Researcher: The target is a MarR family transcriptional regulator from Burkholderiales, and the binder is a 65-residue minibinder.

Target sequence: MVDAATAPAAASPPSWLDEGPDVPEPPQARARLGRLIGGVYRQWRRQVDQSVKDLGLTDATRAPLLALHAADGPLRQKELAHALLLETSSLVRVLDQLRGMGLLDWDSDPNDRRTKCIALTPRGRKTVARILTRSLEIERSILVDVTPEELVVLRSALEKISRRFDTL

Starting design: MSRKERYLIARFAMYAHQQQYFNFAGVTDFEIKELAKGTIKIAKEDGVEMTQEEAEKFVRSVISR

Backbone model:
Amino acid sequence: MVDAATAPAAASPPSWLDEGPDVPEPPQARARLGRLIGGVYRQWRRQVDQSVKDLGLTDATRAPLLALHAADGPLRQKELAHALLLETSSLVRVLDQLRGMGLLDWDSDPNDRRTKCIALTPRGRKTVARILTRSLEIERSILVDVTPEELVVLRSALEKISRRFDTL
Amino acid sequence: MSRKERYLIARFAMYAHQQQYFNFAGVTDFEIKELAKGTIKIAKEDGVEMTQEEAEKFVRSVISR
């Protein structure tokens, strides 16, 4: 509303902006739930990402560890790359880094010696366990001021909205 | 467990991670159904057909591990 029609020089604010900080937010602002949901989501992601940075991992190095943990066993290098939506060449650098940290290792595939079969080390499994524990801790921290009753209502409403998209 | 099964589980885990499932504590039936819908699409890309019922069973088995 205050946008665009004025030149690159600073425009005088519209008169409705002069209402000041004491004015109650109008009902239409409450109806902008999409904006609120987006803001909450972005902050939630930021908190989770920050919570694992002190483990010395990035999104790129964390992803192979999580994939191997979920598989609960070795994966061929090409399978791991595909699960991560990466080219095999891009994965090589990350695997070398993670092996240097002692978190995973590989052997040749018995049925194709050109193929690496990648698996977590014991240290790698412990590191994944820490990542998963941190995720739970951060979720509890984020929700500390939300009552159980509020959480039930919030979850119900969000599920209804989610299902609505199946019919649009 | 076969290597193909481990691969499908890894594909699912990465999908779930992209959907912000950093853990499955307290996961609801609604969430399992939504994850299963995504799993069906992912499996189909890899040439594996799953019904909704099969995908839900797969998801439940993976997240309970």

How does this design sit on the target?

Modeller: All structures and outcomes here are computed predictions, not assay measurements. The binder's first helix lays A10 and M14 against a nonpolar patch around target A67, while its R3 forms a salt bridge with target E79. In the following loop, binder F22 meets target V48 and S135, and binder N23 meets target L136. From the second helix, binder E31 pairs with target R155.

Researcher: How does predicted affinity change with T to R at position 28 and R to N at position 65?

Modeller: It falls sharply, and no reliable pose emerges. Binder T28 originally rests against target R155, so an arginine there may be repelled. Binder R65 starts with a salt bridge to target D72, which neutral asparagine cannot form. This variant doesn't separate the two effects.

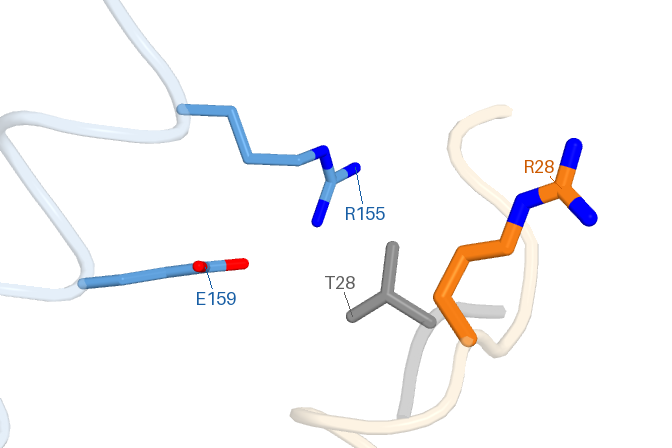
T to R at position 28, overlaid on the earlier pose near target R155 and E159, with the old side chain gray, the new one orange and target residues blue. Dashes in these pictures mark polar contacts in a single prediction; the text goes by what most predictions agree on, which may be fewer bonds.

Researcher: What is the expected affinity change for E to P at position 31?

Modeller: A large decrease, with no dependable pose. Proline cannot keep the salt bridge to target R155, and because it lacks a backbone amide hydrogen, it may also disrupt the binder's second helix.

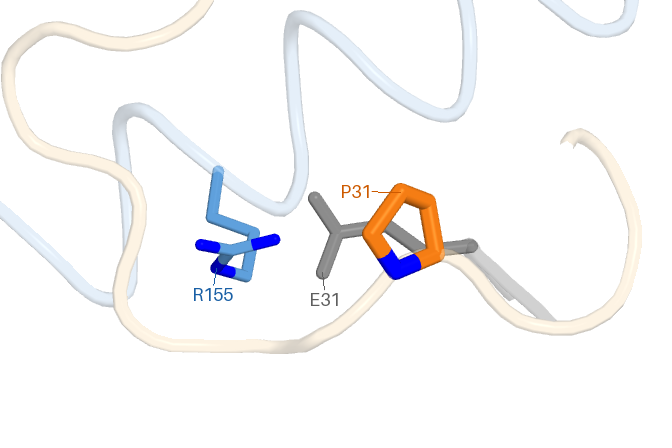
E to P at position 31, overlaid on the earlier pose beside target R155.

Researcher: Is F to V at position 22, with F to L at position 30, an improvement?

Modeller: No, it's a predicted step backward. Binder F22 starts against target V48 and S135, and binder F30 against target E159, S162 and R163. Smaller side chains may cover less of those surfaces, but the pose is uncertain and neither mutation can be singled out.

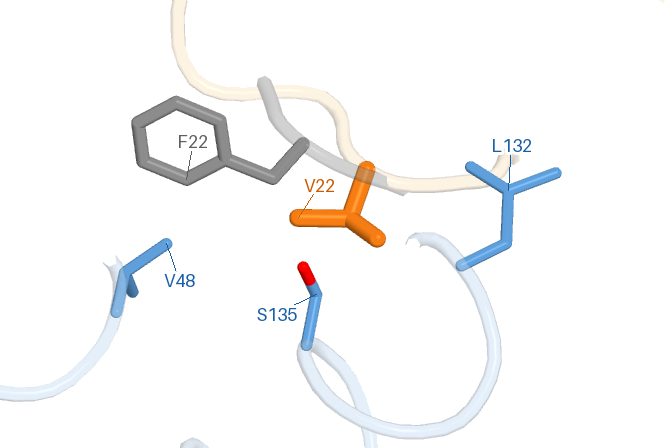
F to V at position 22, with target V48, L132 and S135.

Researcher: Does R to S at position 11 improve binding?

Modeller: No, predicted binding declines. Binder R11 lies against target A83, and serine may be too short to reach it, though there is no trustworthy pose to confirm that.

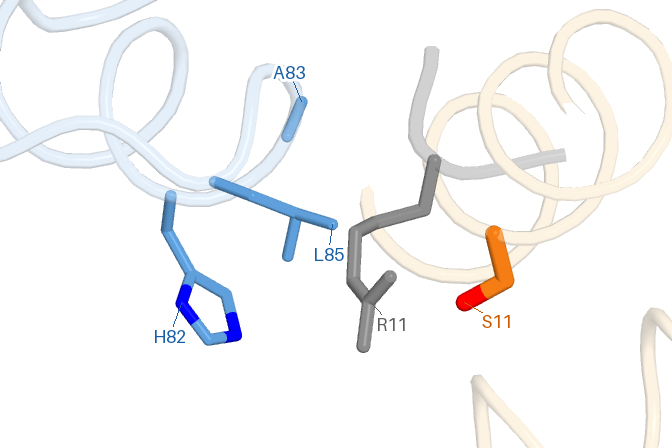
R to S at position 11, overlaid on the earlier pose near target H82, A83 and L85.

Researcher: What happens with M to I at position 14 and E to Y at position 31?

Modeller: Predicted affinity falls steeply, so the starting design remains the best design so far. Flexible binder M14 fits among target A63, L66, A67 and L84, where branched isoleucine may sit poorly. Tyrosine also removes the charge that pairs with target R155. With the pose unresolved, either could be responsible.

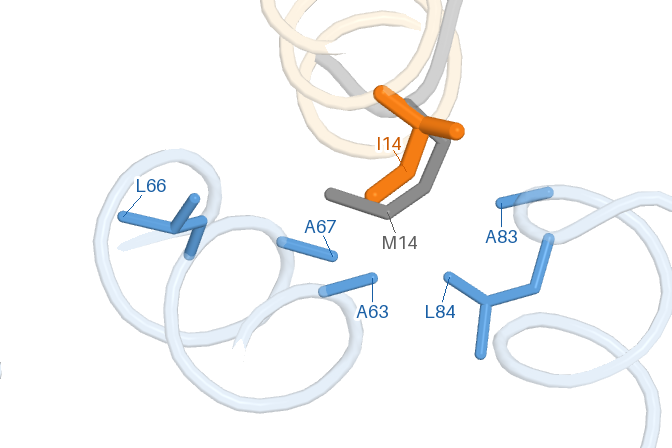
M to I at position 14, among target A63, L66, A67, A83 and L84.

Researcher: What change is expected from I to R at position 9?

Modeller: A large increase in predicted affinity, making this the best design so far. Isoleucine simply rests on target A70, whereas arginine hydrogen bonds to its backbone. Carbonyls near a helix end often have room for a donor, which may explain the gain. The binder's loop also engages further: its F22 backbone and N23 hydrogen bond to target S135, and its A25 meets target L136.

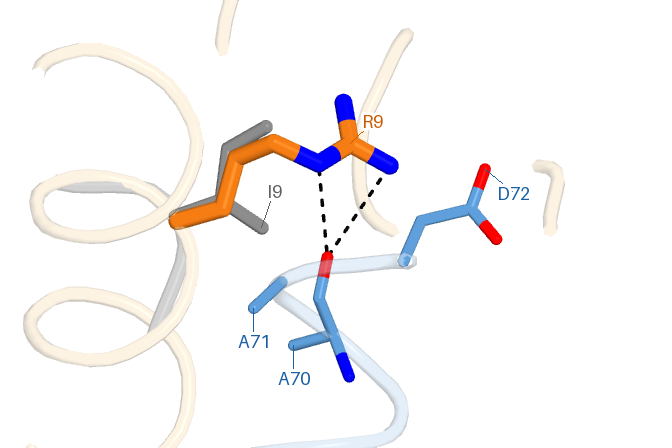
I to R at position 9, with target A70, A71 and D72.

Researcher: Does H to G at position 17, with R to M at position 65, improve on that?

Modeller: No, it's predicted to be on par, and isn't kept. Glycine gives up the contact with target L66, and binder M14 loses several of its own. Methionine lies along target H69, A70 and D72, replacing arginine's hydrogen bond and salt bridge, while binder R11 gains target L85. Gains and losses may offset each other.

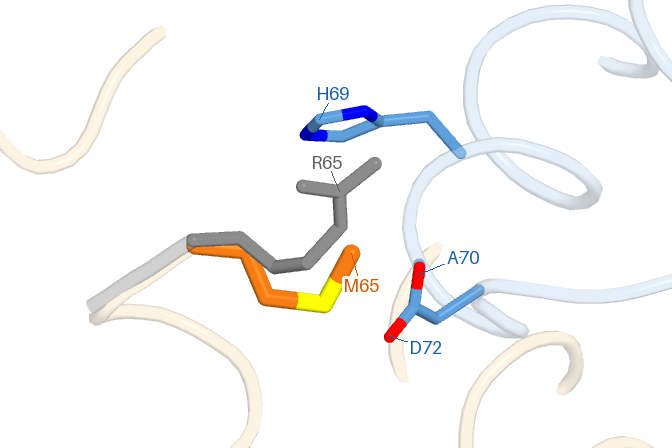
R to M at position 65, with target H69, A70 and D72.

Researcher: Does A to V at position 10 bind better than the best design so far?

Modeller: No, modelled binding declines. Valine reaches target A71 as well as A67, but neighboring contacts rearrange: binder R3 stops packing against target R76, and binder Y7 against target E79. The extra bulk probably shifts a closely seated helix.

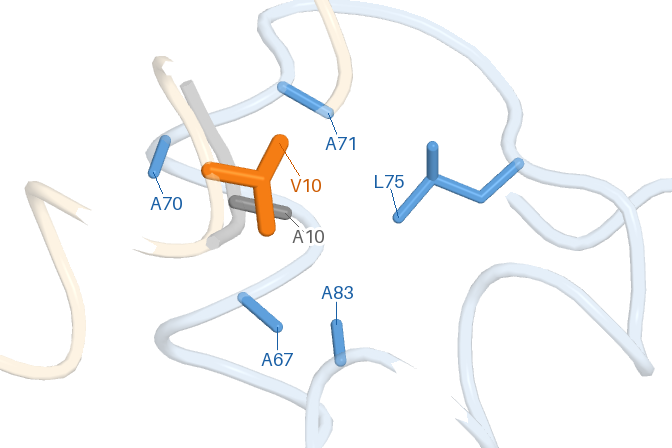
A to V at position 10, with target A67, A70, A71, L75 and A83.

Researcher: Describe the effect of Y to L at position 7 and Q to T at position 20.

Modeller: Predicted affinity falls. Leucine keeps tyrosine's contacts with target E79 and H82. Threonine drops the hydrogen bond to target R45, which binder Q19 takes up, and its backbone bonds to target S135. Meanwhile binder F22 loses target V48, and binder N23 its bond to target S135. That loop rearrangement may be the cost, though neither mutation is isolated.

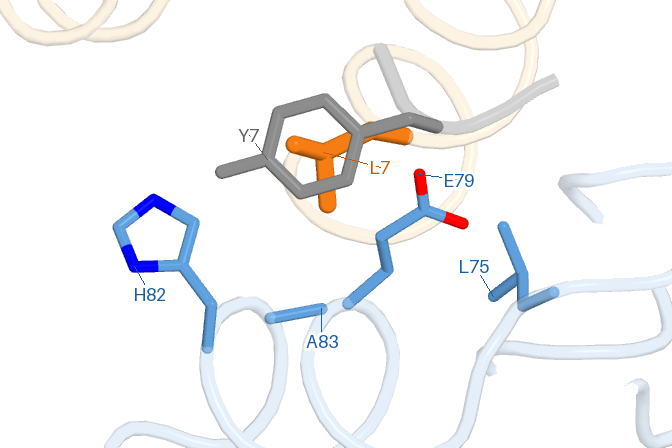
Y to L at position 7, with target L75, E79, H82 and A83.

Researcher: What is expected from Y to V at position 7 and F to N at position 30?

Modeller: An increase in predicted affinity, so both carry forward. Valine keeps target E79 but leaves target H82, which now hydrogen bonds with binder R11 and D46. Asparagine makes no lasting contact where phenylalanine met target E159, S162 and R163. Valine may make room for polar partners at the histidine, but the credit belongs to the pair.

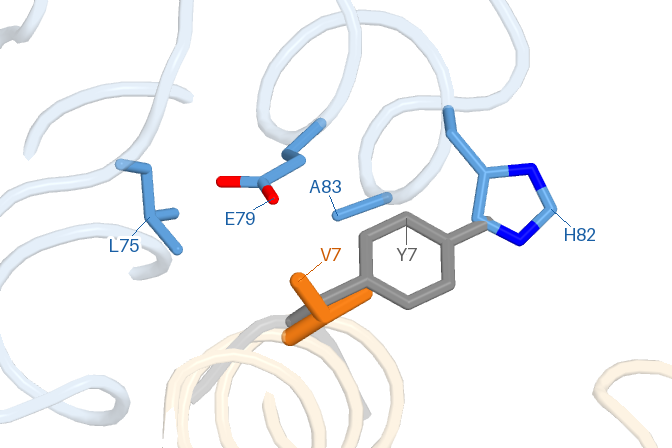
Y to V at position 7, with target L75, E79, H82 and A83.

Researcher: Is A to V at position 10, with D to A at position 46, an improvement on that design?

Modeller: No, it's a large predicted step backward. Valine touches target A70, A71 and A83 besides A67, yet binder R9 loses its bond to the target A70 backbone. Alanine at 46 also abandons target H82. Crowding and lost hydrogen bonds plausibly add up.

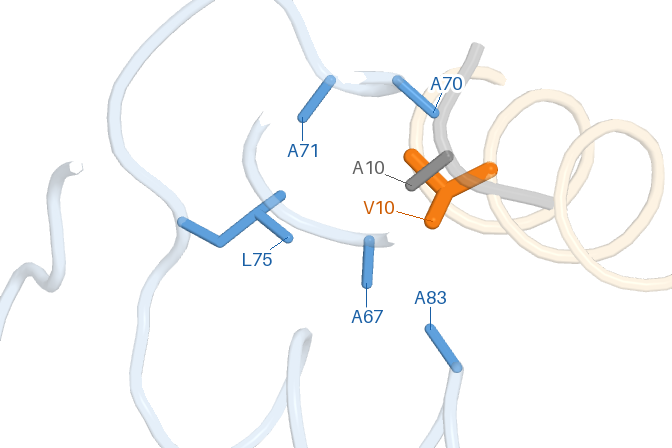
A to V at position 10, with target A67, A70, A71, L75 and A83.

Researcher: Does Q to G at position 20 improve binding?

Modeller: Yes, predicted binding improves, and this becomes the best design so far. The contacts don't explain it: glycine only grazes target Y41, glutamine's hydrogen bond to target R45 is gone, and so is binder R11's to target H82. Perhaps glycine lets the loop adopt a less strained shape.

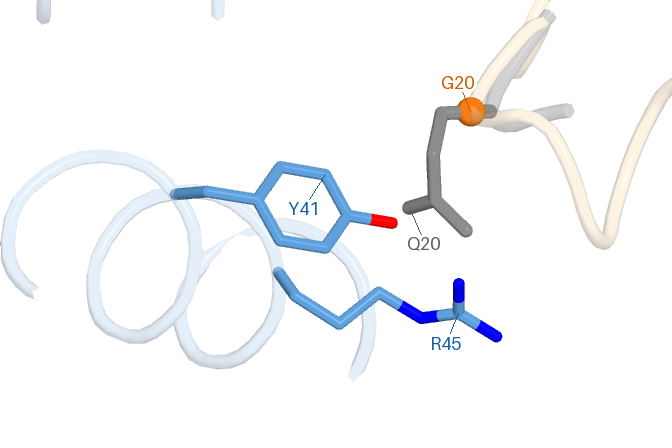
Q to G at position 20, with target Y41 and R45.

Researcher: How does affinity respond to A to L at position 10 and T to K at position 28?

Modeller: It is predicted to drop sharply, with no convincing pose. Leucine may overfill alanine's space against target A67, as valine seems to. Lysine brings a positive charge near target R155, which threonine only brushes. Both could contribute.

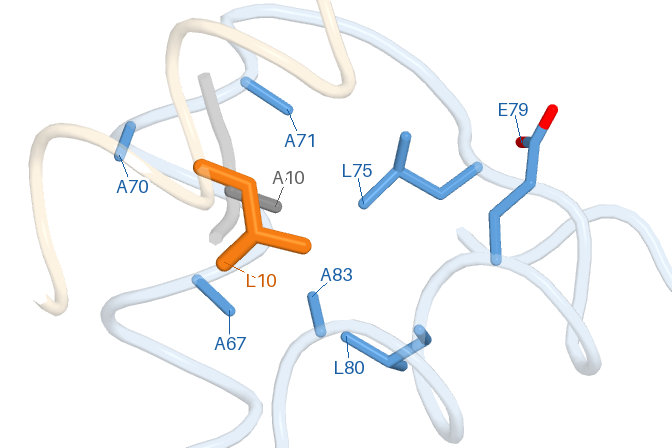
A to L at position 10, with target residues including A67, A71, L75 and A83.

Researcher: What is the expected affinity change for R to F at position 6?

Modeller: A decrease. Arginine lies along target A71, G73 and P74 and hydrogen bonds to the proline's backbone. Phenylalanine cannot donate that bond and merely skims the loop. Binder R3 and R9 pick up bonds to the target backbone, apparently without making up the loss.

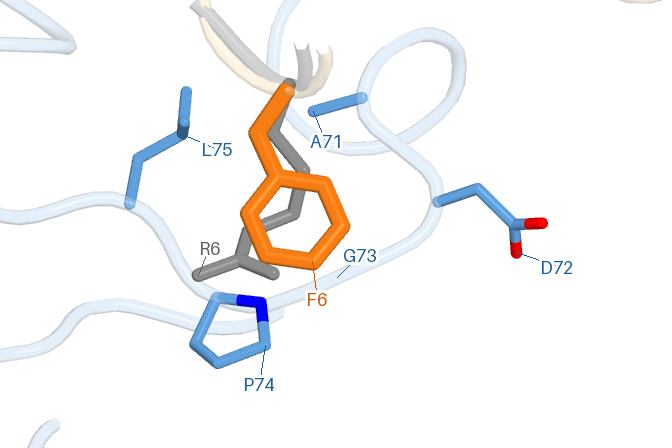
R to F at position 6, with target A71, D72, G73, P74 and L75.

Researcher: Is M to Q at position 1 an improvement?

Modeller: No, it's on par in the predictions, so methionine stays. Glutamine replaces a glancing contact with target A71 and D72 by a hydrogen bond to the A71 backbone. A bond from a potentially mobile chain end may be worth little.

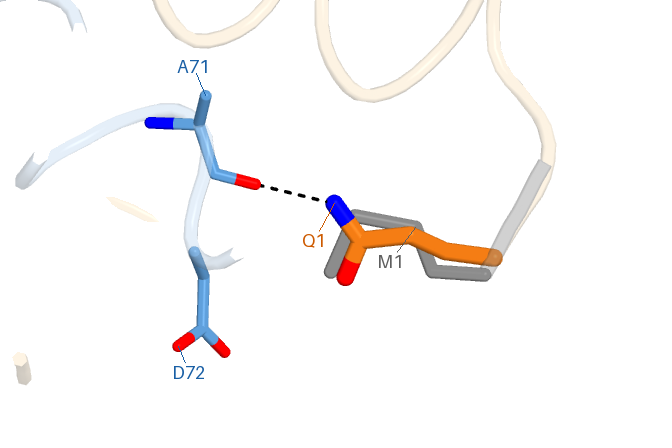
M to Q at position 1, with target A71 and D72.

Researcher: Does R to N at position 65, by itself, improve binding?

Modeller: No, computed binding is about level, and arginine stays. Asparagine keeps the hydrogen bond to the target H69 backbone and rests against target D72. This suggests that position 28 drove the earlier paired loss, although the surrounding design now differs.

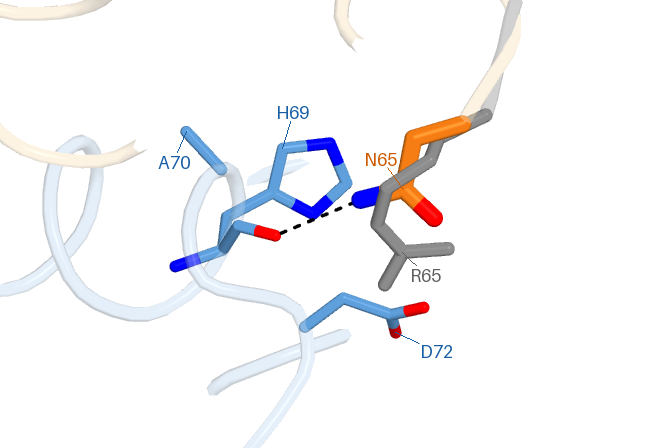
R to N at position 65, with target H69, A70 and D72.

Researcher: Describe the change from I to A at position 32.

Modeller: Predicted affinity holds steady, and the mutation isn't kept. Neither side chain makes a persistent target contact from this spot on the binder's second helix, which fits the result.

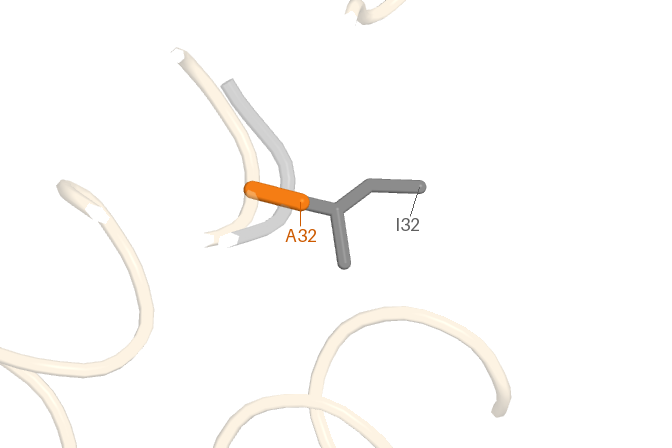
I to A at position 32, with no target residue close enough to draw.

Researcher: What affinity change is expected for N to I at position 23?

Modeller: A large decrease. Isoleucine touches target L132, S135 and L136, but cannot make asparagine's hydrogen bond to S135. The binder F22 backbone loses its bond to that serine too, and binder H17 leaves target R62 and L66. Those polar bonds seem to position the loop in a way nonpolar contact cannot.

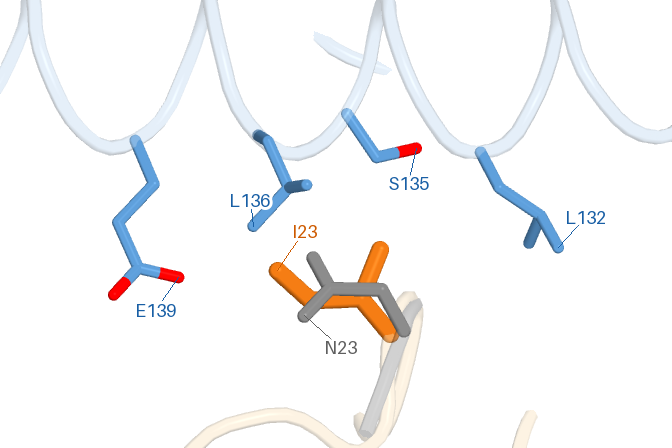
N to I at position 23, with target L132, S135, L136 and E139.

Researcher: Is R to F at position 3, with R to W at position 11, an improvement?

Modeller: No, it's a major predicted setback. Phenylalanine lies against target L75, R76 and E79, removing a like-charge pairing with R76 but also the salt bridge to E79. Tryptophan keeps arginine's contacts with target H82 and A83, but binder D46 loses its hold on that histidine. The lost polar interactions probably matter, though each mutation's share is unclear.

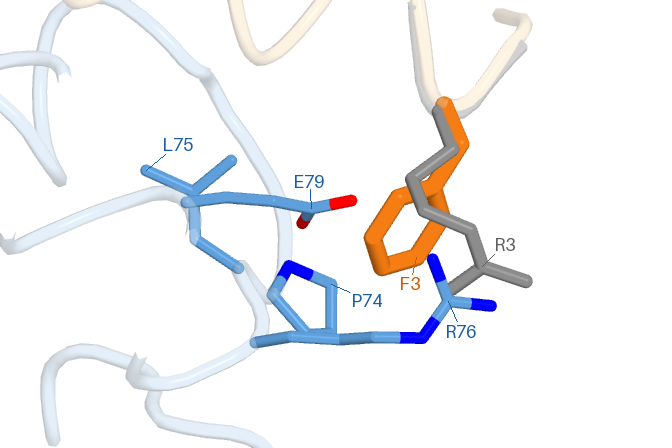
R to F at position 3, with target P74, L75, R76 and E79.

Researcher: Which design ranks best overall?

Modeller: The one with Y to V at position 7, I to R at position 9, Q to G at position 20 and F to N at position 30. It is predicted to bind far better than the start, and its interface is modelled with confidence.

Final design: MSRKERVLRARFAMYAHQQGYFNFAGVTDNEIKELAKGTIKIAKEDGVEMTQEEAEKFVRSVISR

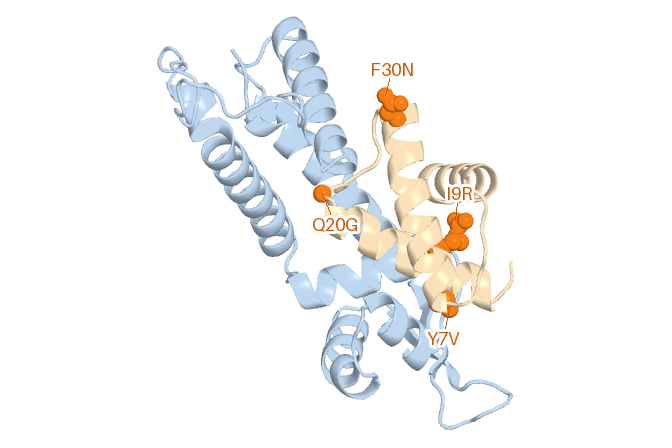
The final complex, with the target pale blue, the binder pale orange and side chains that differ from the start as orange spheres.

Researcher: What does this target want from a binder?

Modeller: The predictions favor a closely seated first helix, with arginines at binder positions 6 and 9 donating hydrogen bonds to the target backbone, a small alanine at 10, and arginine over serine at 11. In the binder's loop, they favor glycine at 20 and asparagine at 23, bonded to target S135.

Paired mutations give less direct support to binder M14 and F22 on nonpolar surfaces, V7 together with N30, and binder R3, E31 and D46 as partners for target E79, R155 and H82, respectively. Binder positions 1, 32 and 65 tolerate the substitutions tried.

The predictions argue against bulk at binder position 10, proline at 31, probably positive charge at 28, and nonpolar replacements for the hydrogen bonding side chains at 6 and 23.